Antibody substitutions against a bacterial KTSC domain-containing protein

The target was a bacterial KTSC domain-containing protein: MDYFSGNRLDSAVGDDGMPILRSSAIHRAEYNSGSRTLSIWFVESGGPYDYYGVPDAVYHGLINARSAGTYFNDNIRDRYRSNR

The starting antibody Fv, numbered sequentially along each chain, was: VH: QVQLLESGGKLVKPGGSLRLSCAASGFTFSRYDMIWIRQAPGKGLEWISYIDAPGGRTIYADSLMGRFTISRDNAKNSLYLQMNSLRTEDTAVYYCARDAKDADDPDYDEDGYQHWGQGTLVTVSS VL: DIVMTQSPLSLPVTPGEPASISCRSSQSLQVPNGIIFLEWYLQKPGQSPQLLIYLGSNRASGVPDRFSGSGSGTDFTLKISRVEAEDAGVYYCMQDLQSPRTFGGGTKVEIK

All structures and binding changes here were computed, not measured, and reflect how a structure prediction model rated each variant's interface.

We began with VL D96L, in CDR-L3, and per the model, binding moved sharply downward. The aspartate had formed a salt bridge with target R81, and with leucine there was no reliable complex. Removing a countercharge from that arginine was the likely cost.

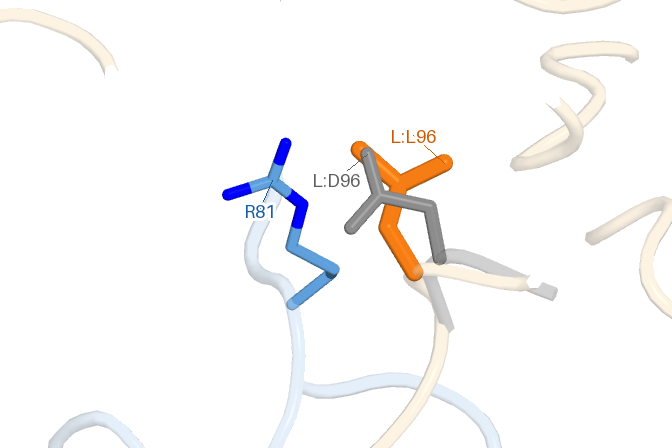
VL D96L beside target R81, with the old side chain in gray, the new one in orange and the target in blue. Here and below, any dashes link polar atoms that lie close in one sampled model; the discussion ignores those that don't recur across predictions.

In round two, grafting VH R57K onto the parent improved its predicted grip. The CDR-H2 arginine had hydrogen-bonded to the backbone of target N73 and R77 and made a salt bridge with D78. Lysine bonded to the backbone of N73 and D74 instead, and lay against D78. Meanwhile VH Y50 gained a hydrogen bond to target D78, and VH D52 a salt bridge with target R77, so the slimmer side chain may have let its neighbors settle. This became the parent.

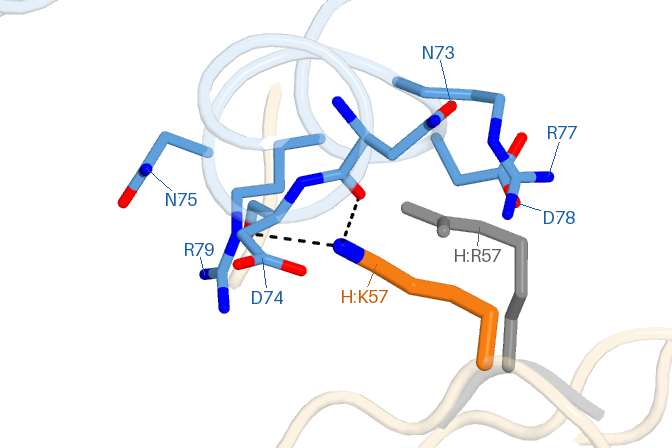
VH R57K with target N73, D74, R77, D78 and R79.

Round three paired VH K57Y with VL N33K, and on this prediction, binding would be weaker. Tyrosine reached the backbone of target N73 and R77 but gave up the bond to D74. In CDR-L1, the new lysine lost asparagine's hydrogen bond to target Y52. Either substitution could have been responsible, and we kept neither.

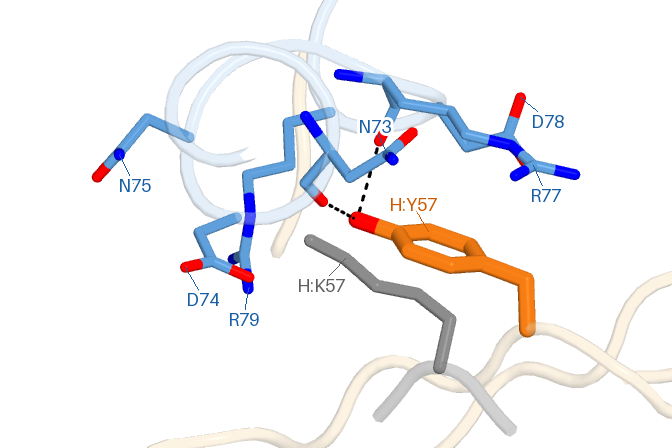
VH K57Y with target N73, D74, R77 and D78.

Carrying VL L97D, in round four, the binder was expected to bind far worse than the parent. This CDR-L3 leucine had rested on target Y52 while its backbone bonded to that of R81. The variant had no dependable pose, plausibly because a carboxylate is costly to bury against an aromatic ring.

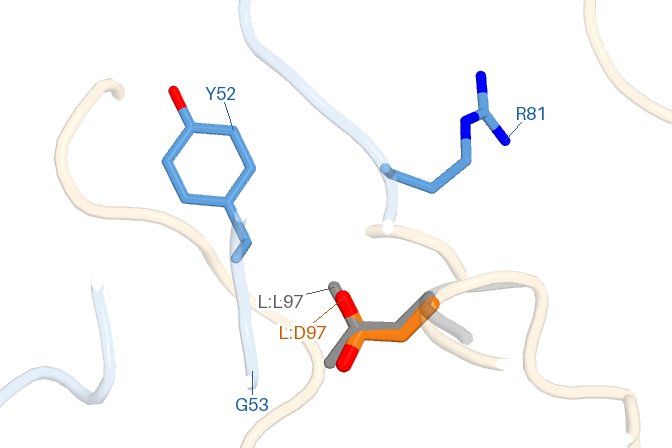
VL L97D, laid onto the parent's pose, with target Y52, G53 and R81.

Round five brought VL Q27W and VL N58K, and our calculations indicated that together they favored complex formation. In CDR-L1, tryptophan traded glutamine's hydrogen bond to target R36 for packing against it, a familiar arrangement for an indole and an arginine. VL S99 also gained packing on target R79. Position 58, in CDR-L2, made no lasting contact before or after. That made tryptophan the more visible explanation, but it was never tested alone. Both went into the new parent.

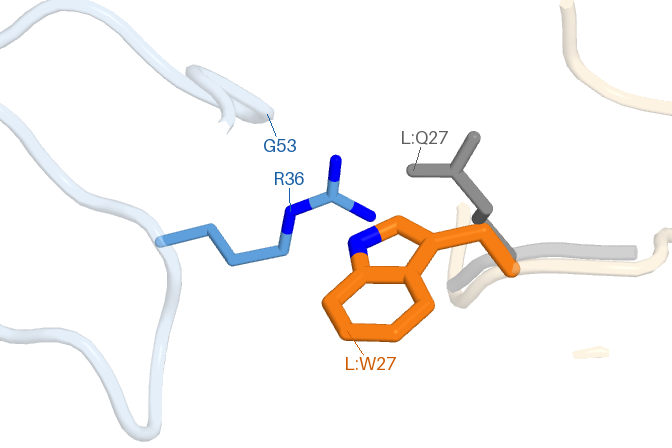
VL Q27W with target R36 and G53.

Basically, VL F37H pushed predicted binding downward in round six. Both the phenylalanine and the histidine lay against target R81, so the contacts did not explain the loss. Perhaps the larger, less polar ring made a better surface for the arginine.

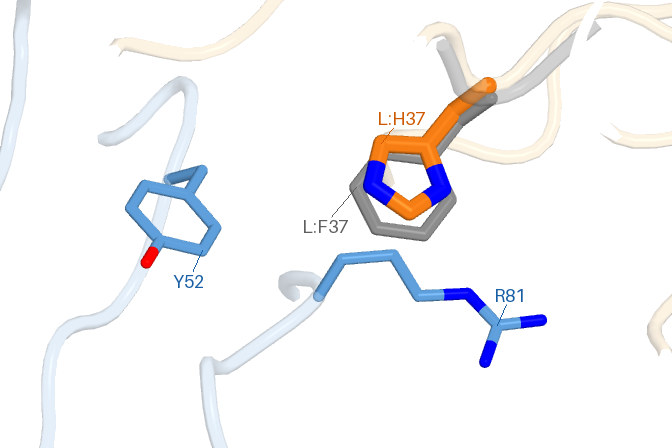
VL F37H with target Y52 and R81.

Round seven tried VL V31L, and modelled binding fell steeply. The CDR-L1 valine had sat against target Y52, and with leucine the model could not place the antibody with confidence. The site may have had little room for a longer side chain.

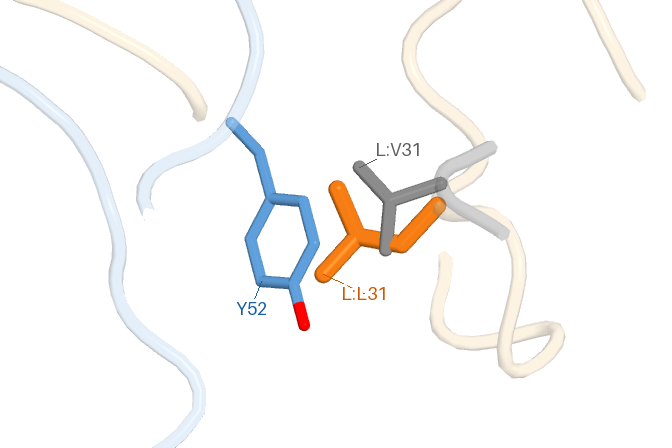
VL V31L beside target Y52.

Grafting VL N33S onto the parent in round eight left its predicted grip about the same. The hydrogen bond to target Y52 disappeared, while VL P32 picked up contact with target S35. So that bond seemed dispensable, or at least easy to offset. We stayed with asparagine.

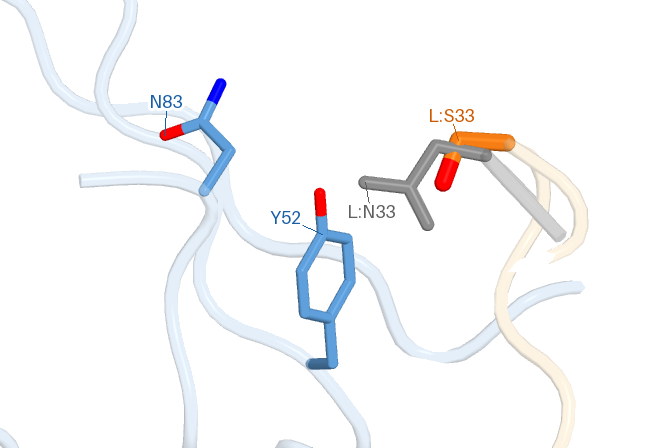
VL N33S with target Y52 and N83.

Round nine was VL F37P, which on this prediction would weaken binding. Proline still touched target R81, VL I35 joined it there, and VL N33 packed against target Y52. VL R101 even lost its close approach to the like-charged R81. Apparently none of this made up for the phenyl ring, or proline strained the loop.

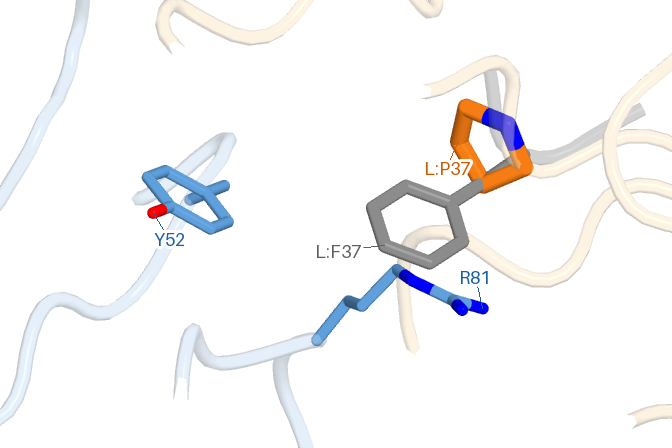
VL F37P with target Y52 and R81.

Carrying VH K57L and VL N33F, in round ten, the binder was predicted to bind much worse than the parent. Leucine still lay against target R77 and D78 but had no amino group to bond with the backbone of N73 and D74. Phenylalanine lost the bond to target Y52 and found no stable contact. Since serine had shed that bond harmlessly, I would suspect the missing lysine or the new ring's bulk, though this round could not separate them.

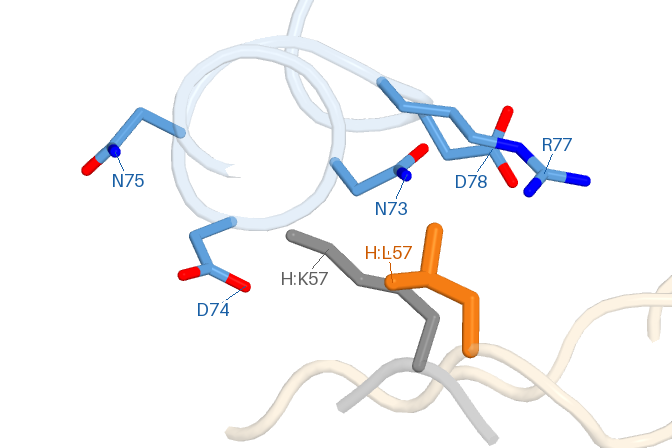
VH K57L with target N73, D74, R77 and D78.

Round eleven combined VH K57R with VL F37D, and our calculations indicated that the pair strongly disfavored complex formation. No trustworthy pose emerged. The first substitution undid the gain of round two, and the second removed the ring lying on target R81. Both may have contributed, and an acid near that arginine was not enough to rescue the pair.

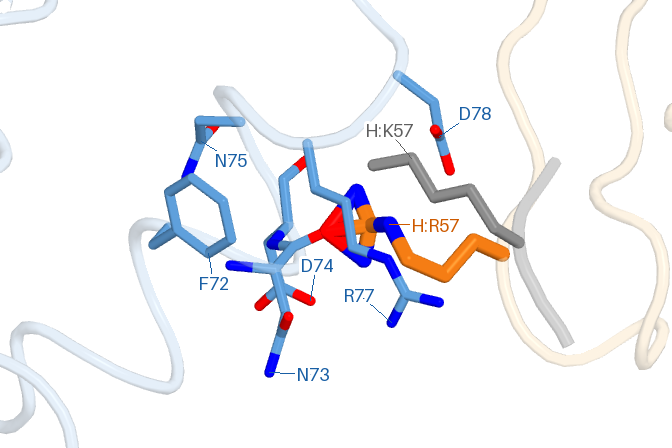
VH K57R with target N73, D74, R77 and D78.

In round twelve, VH Y50M basically pushed computed binding downward. The CDR-H2 tyrosine had both pressed against target D78 and hydrogen-bonded to it. Methionine, with no ring or hydroxyl, did neither, and VL S99 also lost its packing on target R79.

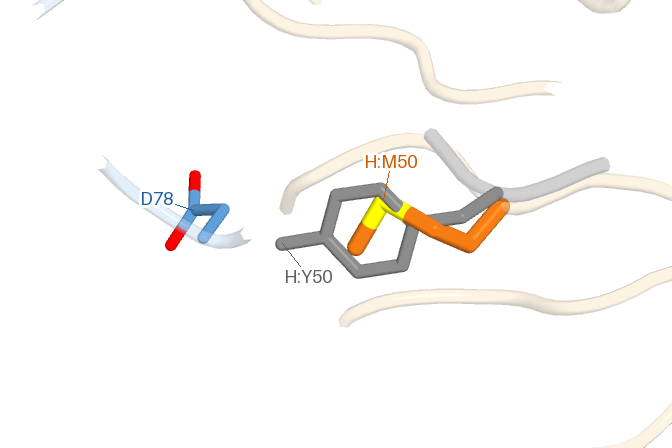
VH Y50M beside target D78.

With VH Y50A, in round thirteen, the model had binding moving far downward. This time there was no credible complex at all. Alanine, like methionine, could not bond to target D78, and it probably left a cavity as well, which suggested that both tyrosine's bulk and its hydroxyl mattered.

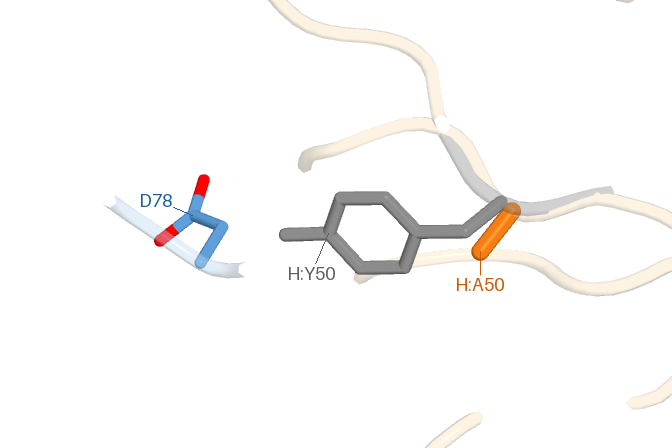
VH Y50A, laid onto the parent's pose, beside target D78.

Grafting VL F37H and VL Q98S onto the parent in round fourteen greatly loosened its predicted grip. Histidine still met target R81, and serine in CDR-L3 touched target Y80 as glutamine had, so the contacts offered little explanation. F37H alone had cost less, which hinted that shortening position 98 added to the loss.

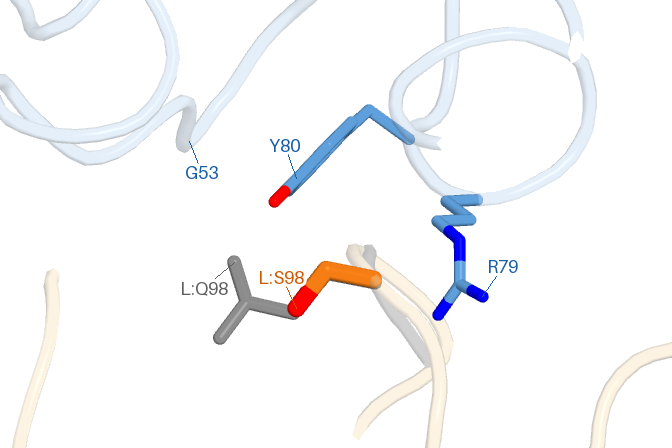
VL Q98S with target G53, R79 and Y80.

On the prediction for round fifteen, VL V31P would make binding weaker. Proline kept valine's contact with target Y52, but the adjacent VL P32 shifted from Y52 to target S35, and VL L97 gained contact with target G53. Consecutive prolines may have reshaped the loop. Taken with leucine, this suggested a site sensitive to shape, where being nonpolar was not enough.

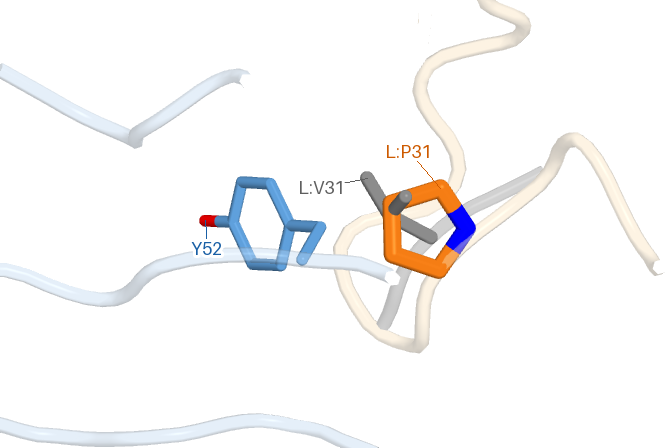
VL V31P beside target Y52.

Carrying VL Q98R, in round sixteen, the binder was predicted to bind far better than the parent. Arginine kept the packing on target Y80 and added a hydrogen bond to the backbone of G53, presumably thanks to its longer reach. Around it, VL W27 gained contact with target P55, VL P32 with S35, and VL L97 with G53. We took this forward as the parent.

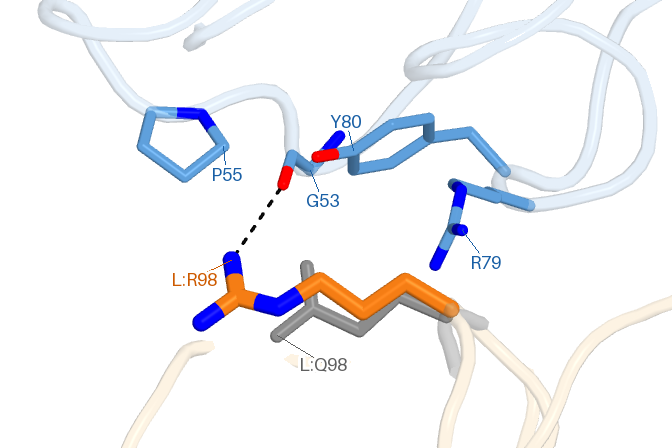
VL Q98R with target G53, P55, R79 and Y80.

Round seventeen joined VL N33I to VL R98Q, and our calculations indicated that they heavily disfavored complex formation. Isoleucine lay against target Y52 without asparagine's hydrogen bond. Glutamine still touched target Y80 but lost the bond to G53. VL W27 also left target P55, and VL R101 lost a hydrogen bond to the backbone of target R79. Reversing the previous gain could account for much of this, leaving isoleucine's own effect unknown.

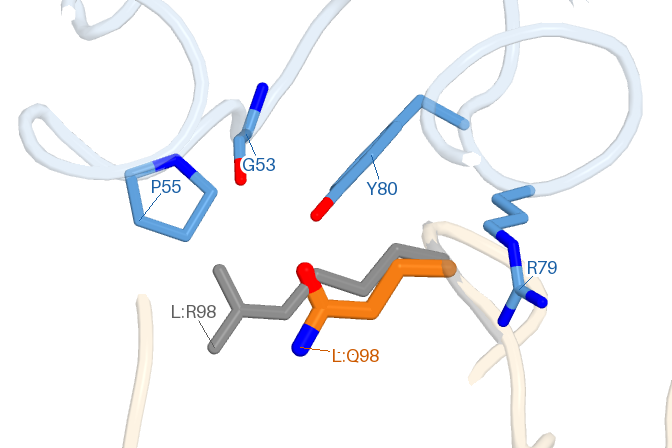
VL R98Q with target G53, P55, R79 and Y80.

The best design overall was therefore the parent from round sixteen, carrying VH R57K with VL Q27W, N58K and Q98R. It had a confidently modelled interface and was predicted to bind far better than the starting antibody.

Its sequence was: VH: QVQLLESGGKLVKPGGSLRLSCAASGFTFSRYDMIWIRQAPGKGLEWISYIDAPGGKTIYADSLMGRFTISRDNAKNSLYLQMNSLRTEDTAVYYCARDAKDADDPDYDEDGYQHWGQGTLVTVSS VL: DIVMTQSPLSLPVTPGEPASISCRSSWSLQVPNGIIFLEWYLQKPGQSPQLLIYLGSKRASGVPDRFSGSGSGTDFTLKISRVEAEDAGVYYCMQDLRSPRTFGGGTKVEIK

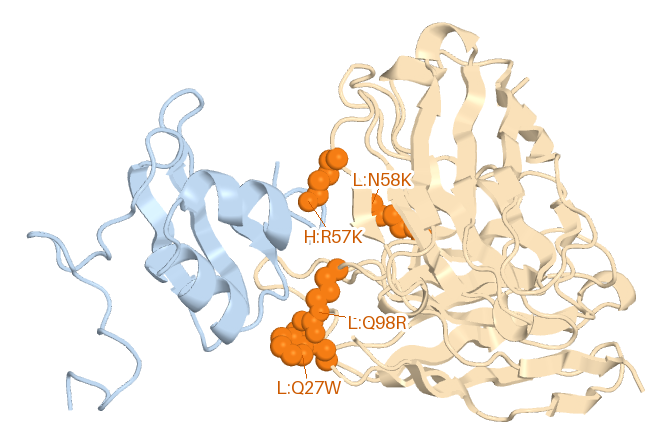
The whole final complex, with the target in pale blue, the binder in pale orange and the side chains that differ from the start as orange spheres.

So what did this target want from a binder? The predictions favored a hold on two neighboring stretches, target Y52 to P55 and target N73 to R81. Around R81 they favored an acid at VL 96 and phenylalanine at VL 37, with VH D111 supplying a further salt bridge that was never varied. Against target Y52 they favored nonpolar side chains of the right shape, valine at VL 31 and leucine at VL 97. Target D78 was best served by tyrosine at VH 50.

The predictions also favored long, basic side chains that reached the target's backbone: lysine at VH 57 for N73 and D74, and arginine at VL 98 for G53, packed against Y80. Tryptophan at VL 27, across target R36, G53 and P55, belonged to the favored design, though its benefit could not be separated from that of VL K58. VL 33 tolerated serine, while larger residues there appeared only in pairs that fared worse.

The things to avoid, on these predictions, were removing the acid beside target R81, putting an acid at VL 97, placing leucine or proline at VL 31, and giving up the rings of VH Y50 or VL F37. Even arginine and lysine were not interchangeable at VH 57, so the exact shape of a side chain seemed to matter along with its charge.